The binder covers a mixed surface on a DUF493 domain-containing protein from Flavobacteriales: part of a β-sheet, the loop that ends the chain, and a neighboring patch of helices. The binder is a nanobody (VHH), numbered sequentially along its chain rather than by an antibody scheme. All structures and binding outcomes described here are computed, and none has been measured.

Target sequence: MKKSSLKDFEKLRNDLEKYQEWPSDYIFKFIIDNNHNKKEELLSKFDLTLCRLSTKESSNKKYVSITLIKHMIGPKEVIDKYLEVSKIDGIISL

Starting nanobody sequence: QVQLQESGGGLVQAGGSLRLSCAASGSTSSIAAMGWYRQAPGKEREQVAGINDYGLTNYADSVKGRFTISRDNDTVYLQMNSLKPEDTAVYYCAAFVIGPEGSNDFPAYWGQGTQVTVSS

This is the structural model for those sequences.
């Protein structure tokens, strides 16, 4: 399980190391069900005083897109955040 | 424009397995993630599983440990094991595209759906 998860991020790690300077702002984008508890669960993973947050509902209002921009030290911090949020039921990380 | 074609649905006994496939065609380079959703009669459509360009997978709690999503180029698969009658639904493939922040179309594309029926 853990080794498989690390392999799942190899492409992302390589791209982050190759195409971005660090530290820098990173843009996270997620799709979740339009559900108050689910939104709060996701946002609780972030210190919102350190993020720029925007949200948008899908046209049928069943889903919400959440964008968070946060200053990140390096690729490891980004990948750790993706691992943390991936446990949220039904989340899509873009 | 992206077109999604599902296959692999059918009738199976409880405890059995099915493998769904979804082939994407058209402007597929714009796809950021693909996933499977399902809708049982009288219920709202719900997310089952998703996978993005980096291979990050996500699952609904109801299917964790039983279903596995995987991707090979522009084809996404859903391996469904230990099927239960409550998994009976129409399964839809969906695609998410990279778009302007003002876009409200997500998922941006849906397949036609494939029926999965699990008998007890």

In the starting model, CDR3 lies against the sheet and an adjoining loop, around target I31, S59 and Y63. CDR2 reaches the helices at target F9, L12 and Y82. Residues from both CDRs and the framework meet the terminal loop, from target D89 to L94. Each design applies swaps to the baseline, the best nanobody up to that point, which is initially the starting sequence.

## Design 1: Y54D/N58M

With Y54D/N58M in CDR2, the design scores below the baseline. Binder Y54 originally packs against target K11 and L12, while binder N58 hydrogen-bonds to the backbone of target S86 and rests on target I91. The variant has no reliable placement on the target. Aspartate puts a charge beside a leucine and methionine gives up a polar amide, so either swap could be responsible.

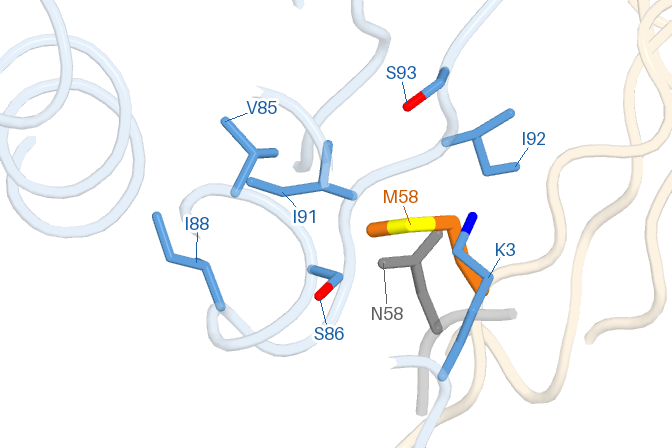
N58M near target S86, I91 and I92, with the old side chain in gray, the new one in orange and target residues in blue. These views use one predicted model apiece and draw its polar contacts as dashes; the text follows the consensus of the predictions, so the two can differ.

## Design 2: F96W/F106L

The CDR3 pair F96W/F106L is predicted to destabilize the complex severely. Binder F96 sits against a hydrophobic cluster of target I31, I92 and L94. Binder F106 also touches I31 and spreads over target E57, S58, Y63, V64 and S65. With one ring enlarged and the other removed, the model finds no convincing binding mode, and the two effects cannot be separated here.

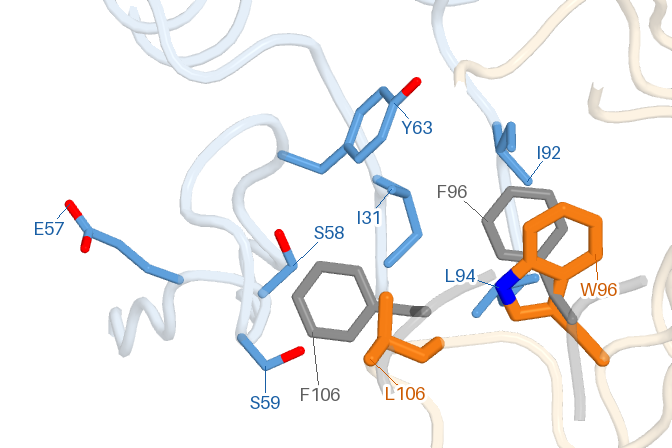
F96W and F106L with target I31, Y63, I92 and L94.

## Design 3: F96S/N104W

Predicted affinity decreases sharply with F96S/N104W. Serine is too small and polar to replace the ring of binder F96 against target I31, I92 and L94. Tryptophan adds bulk where binder N104 lies along target K56, S58 and S59, making a backbone hydrogen bond with the last. No dependable pose emerges, and either swap could contribute.

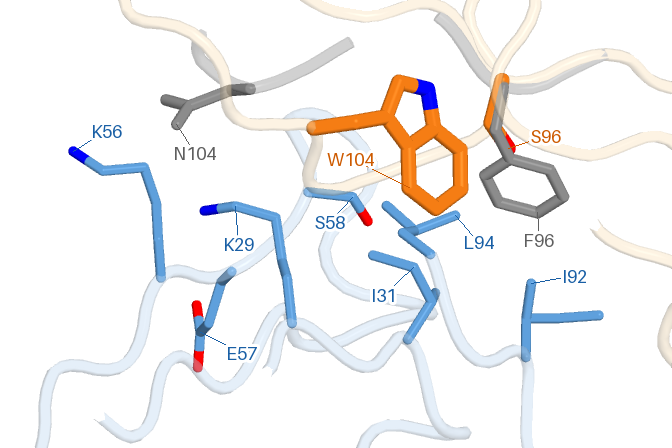
F96S and N104W near target I31, K56, S58 and I92, with the variant laid onto the earlier design's pose.

## Design 4: A33T

For A33T in CDR1, the predicted effect is strongly negative. Binder A33 only grazes target I92 and L94, yet the threonine variant cannot be placed with confidence. Light contact need not mean spare room: a branched side chain may crowd the target or the nanobody's own loops.

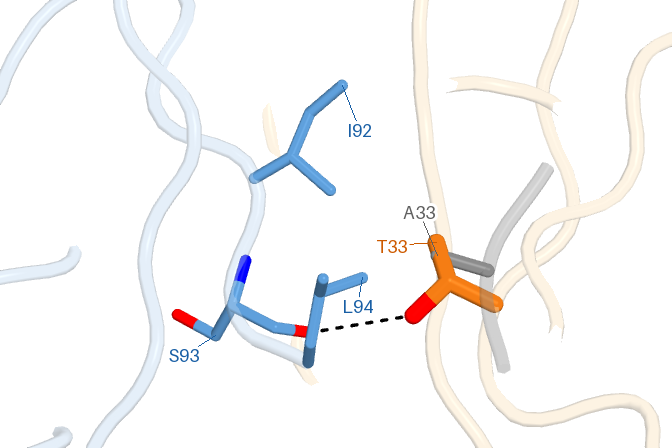
A33T beside target I92, S93 and L94.

## Design 5: A33I

A33I scores far below the baseline. Isoleucine should be a chemical match for target I92 and L94, which the alanine just brushes, but again no credible pose results. Since polar and nonpolar replacements fare alike, size or branching is the likelier obstacle.

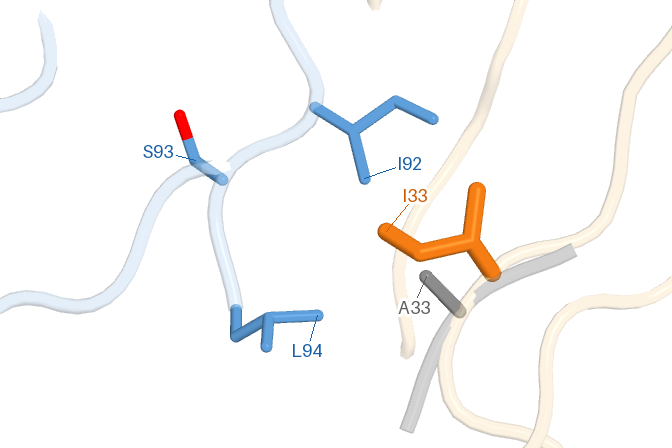
A33I beside target I92, S93 and L94.

## Design 6: F106Y

The swap F106Y brings a large decrease in predicted affinity. The phenylalanine lies across target I31, E57, S58 and Y63 through S65, whereas the tyrosine variant has no well-defined position. The only addition is a hydroxyl, which suggests a close fit with no space or hydrogen-bond partner at the ring's tip.

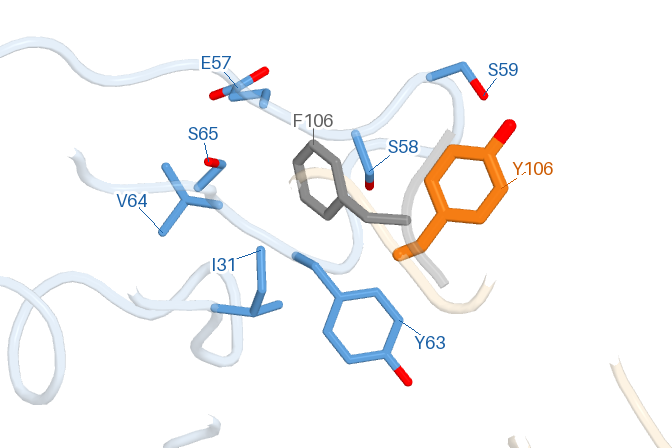
F106Y among target I31, E57, S58, Y63 and S65.

## Design 7: L56R

L56R in CDR2 is predicted to destabilize the complex greatly. Binder L56 packs on target F9 and Y82, and with arginine the model no longer settles on a pose. A long, charged side chain is probably hard to bury against these aromatic residues.

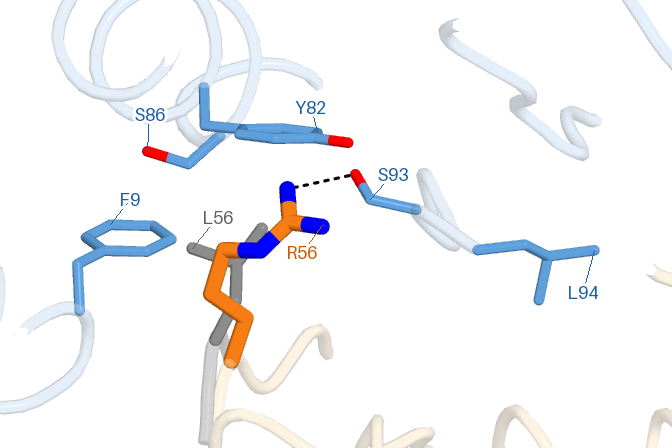
L56R facing target F9, Y82 and S86.

## Design 8: N58S

With N58S, predicted affinity increases. The asparagine hydrogen-bonds to the backbone of target S86; the serine bonds instead to the backbone of target I91 and keeps the packing on that residue. Binder Q47 and Y59 also gain hydrogen bonds to the backbone of target G90. The shorter polar side chain appears to let the nanobody settle more snugly along the terminal loop. This design becomes the baseline.

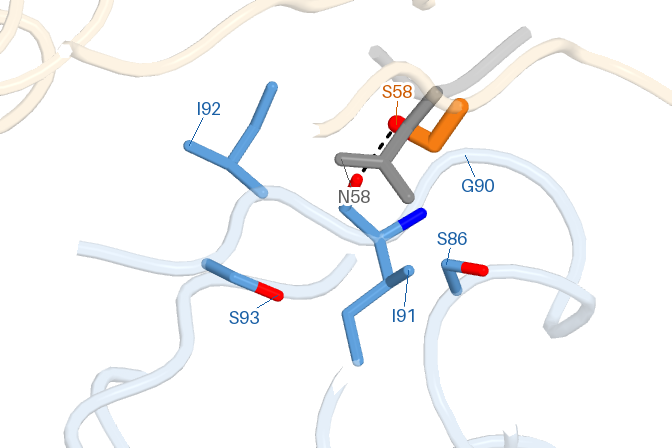
N58S alongside target S86, G90 and I91.

## Design 9: G50Q

G50Q in CDR2 has a negative predicted effect. Glycine hardly reaches target I92, while glutamine packs against it, and binder K64 gains a salt bridge with target D89. However, binder Q47 loses its packing on target G90, binder L56 leaves target S86, and the backbone of binder D61 no longer bonds to D89. Filling the gap seems to shift the surrounding interface at a net cost.

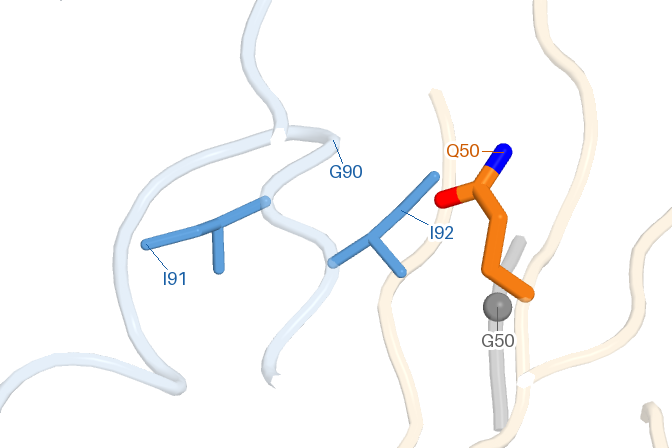
G50Q next to target G90, I91 and I92.

## Design 10: L56I/S103T

The combination L56I/S103T scores above the baseline. Isoleucine keeps the leucine's packing on target F9 and Y82 but drops its contact with target S86. In CDR3, binder S103 skims target K56, and the threonine makes no consistent contact. Nearby, binder N104 releases target S58 and S59, and binder D105 takes over hydrogen bonding to the S59 backbone. The gain could come from the fit at the helices or from this CDR3 adjustment. Both swaps are carried into the new baseline.

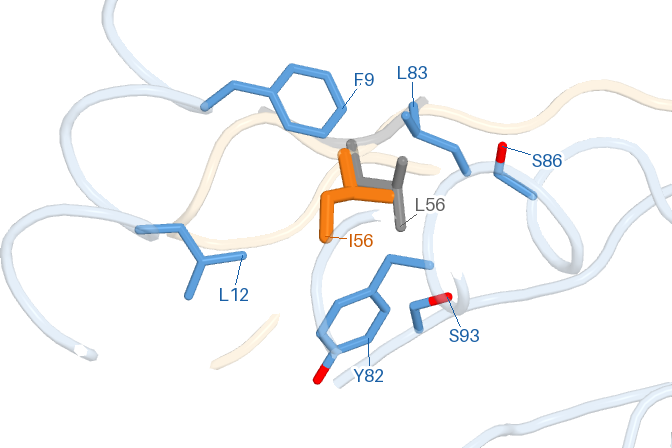
L56I with target F9, Y82 and S86.

## Design 11: D105S/F106L

Predicted affinity falls steeply for D105S/F106L. Binder D105 packs on target S58 and S59 and hydrogen-bonds to both the backbone and side chain of S59; serine sustains none of this. Leucine retains only target I31 and S65 from the broad footprint of binder F106. Farther off, binder F96 loses target L94, binder S58 loses its packing on target I91, and binder Y59 loses its bond to target G90. Weakening CDR3 apparently loosens the wider interface, though the share of each swap is unresolved.

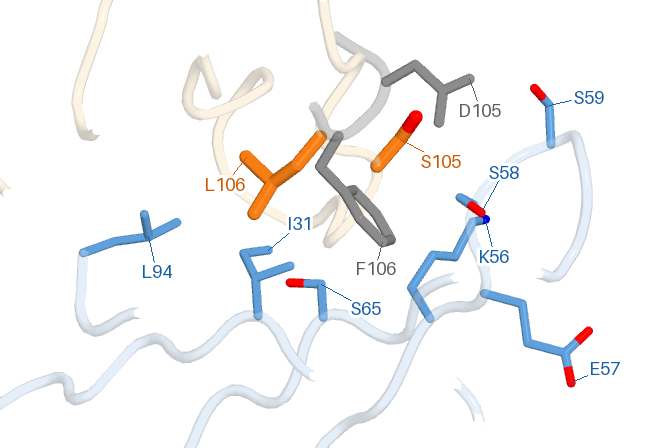
D105S and F106L near target I31, S58, S59 and S65.

## Design 12: N104P

N104P is predicted to destabilize the complex. In this baseline binder N104 has no persistent target contact, and proline only brushes target K56 through S59, so the contacts do not explain the result. Proline restricts the backbone and lacks an amide hydrogen, which may disturb the loop just ahead of binder D105 and F106.

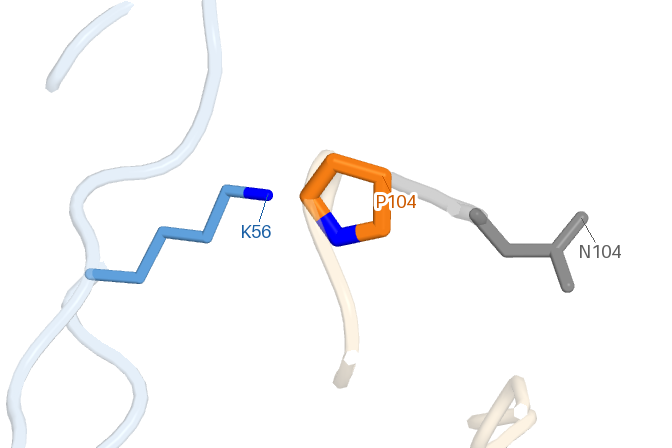
N104P near target K56, with the old binder laid onto the new pose.

## Design 13: G50H

The G50H design scores below the baseline. Like glutamine, histidine packs on target I92, which glycine scarcely touches, and the salt bridge from binder K64 to target D89 appears. Binder S58 shifts its packing from target I91 to G90, while binder D61 and K64 lose hydrogen bonds to target D89 and K87, respectively. Both replacements suggest that bulk here displaces the nanobody along the terminal loop.

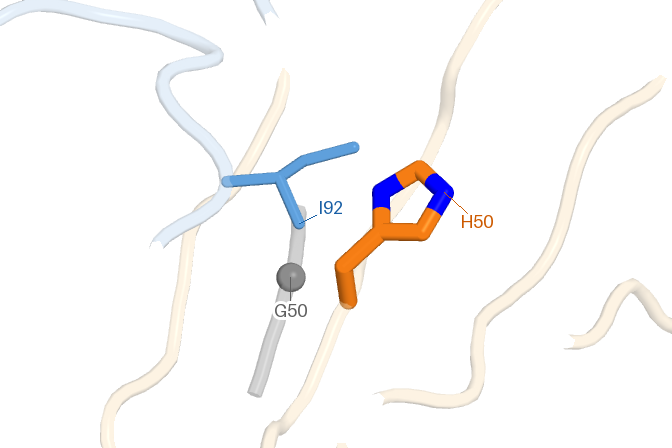
G50H against target I92.

## Design 14: Y54F/I56L

Y54F/I56L leaves predicted affinity essentially unchanged. Binder Y54 contacts target L12 in this baseline, and phenylalanine extends that packing to target F9 and Y82. The restored leucine keeps F9 and Y82 and regains target S86, while binder N52 loses its packing on target S93. The swaps may each be neutral or may offset one another. Wider contact alone brings no advantage, and the baseline is kept.

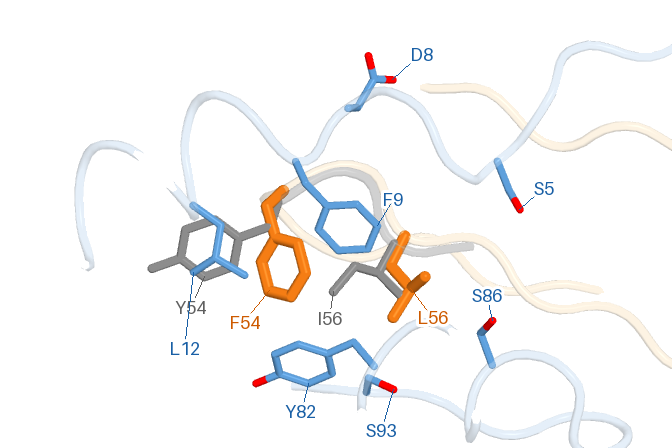
Y54F and I56L with target F9, L12, Y82 and S86.

## Design 15: S58I

The predicted effect of S58I is large and negative. Binder S58 both packs on target I91 and hydrogen-bonds to its backbone, whereas the isoleucine variant yields no trustworthy pose. Isoleucine adds bulk and cannot make that bond. Together with the asparagine and methionine variants, this points to a site that prefers a small hydrogen-bonding group.

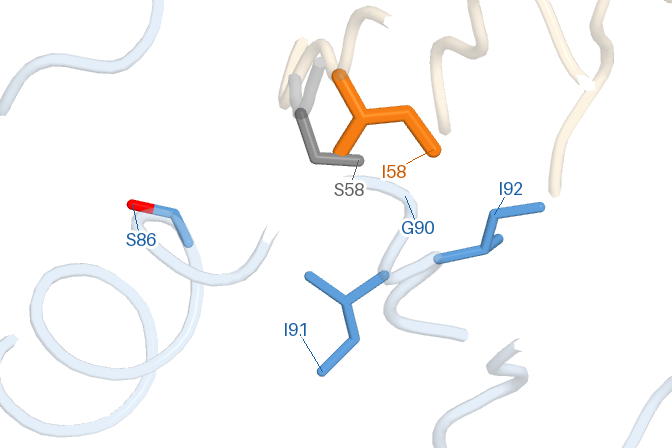
S58I alongside target S86, G90, I91 and I92.

## Design 16: F106L

On its own, F106L scores far below the baseline. The ring's packing across target I31, E57, S58 and Y63 through S65 shrinks to glancing contact with target S58 and Y63. This swap alone is therefore enough for a large loss, although its partners in designs 2 and 11 may also be harmful. Given the tyrosine result, the site seems to need a flat ring without a polar tip.

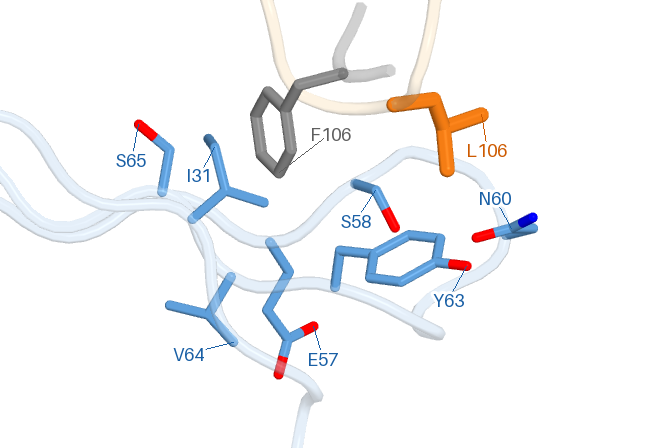
F106L among target I31, S58, Y63 and S65.

## Design 17: Y54L

Y54L is predicted to stabilize the complex. Leucine keeps the tyrosine's contact with target L12 and adds target Y82, and binder N52 gains packing on target L94. The hydrogen bonds from binder Q47 and Y59 to target G90 are lost, so they are evidently dispensable here. Phenylalanine also reaches Y82, without a net gain in its paired design, so leucine's benefit may lie in its compact shape. The swap is retained.

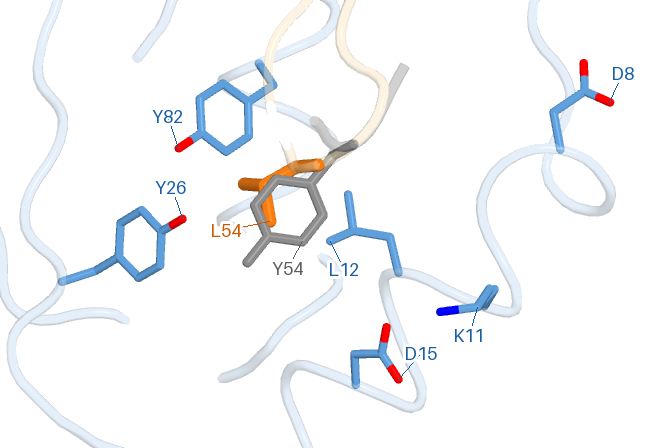
Y54L near target K11, L12 and Y82.

## The resulting nanobody

Design 17 is the best overall. It carries Y54L/L56I/N58S/S103T, scores far above the starting nanobody and has a confidently predicted interface.

Final nanobody sequence: QVQLQESGGGLVQAGGSLRLSCAASGSTSSIAAMGWYRQAPGKEREQVAGINDLGITSYADSVKGRFTISRDNDTVYLQMNSLKPEDTAVYYCAAFVIGPEGTNDFPAYWGQGTQVTVSS

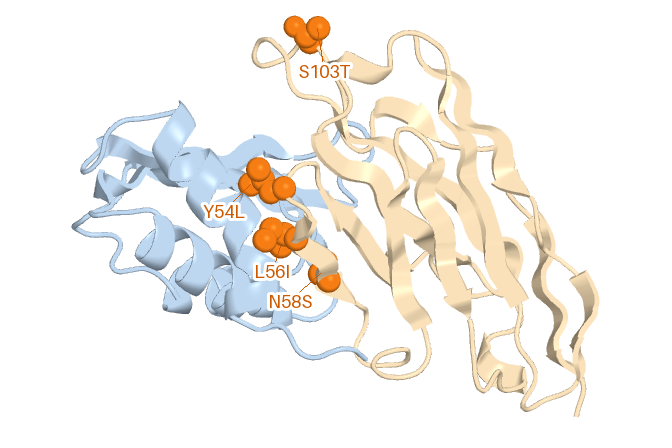
The whole final complex, with the target in pale blue, the binder in pale orange and side chains that differ from the start as orange spheres.

## What the target wants

On the sheet, the predictions favor phenylalanine at binder 106, where both leucine and tyrosine are very costly. They also support keeping binder F96 against target I31, I92 and L94, and binder D105 bonded to target S59, although these are only changed in pairs. At the helices, they favor compact hydrophobic side chains at binder 54 and 56, here leucine and isoleucine, against target F9, L12 and Y82.

Along the terminal loop, the models favor hydrogen bonds to the target's backbone, with serine at binder 58 the best residue tried. Binder Q47, N52, D61 and K64 also bond to this stretch, and binder Y37 and P107 pack on target Y63, but none of these is varied.

The predictions disfavor enlarging binder A33 or G50, both close to target I92, even when doing so adds contacts. They also argue against arginine at binder 56, a bulky nonpolar side chain at 58 and proline at 104.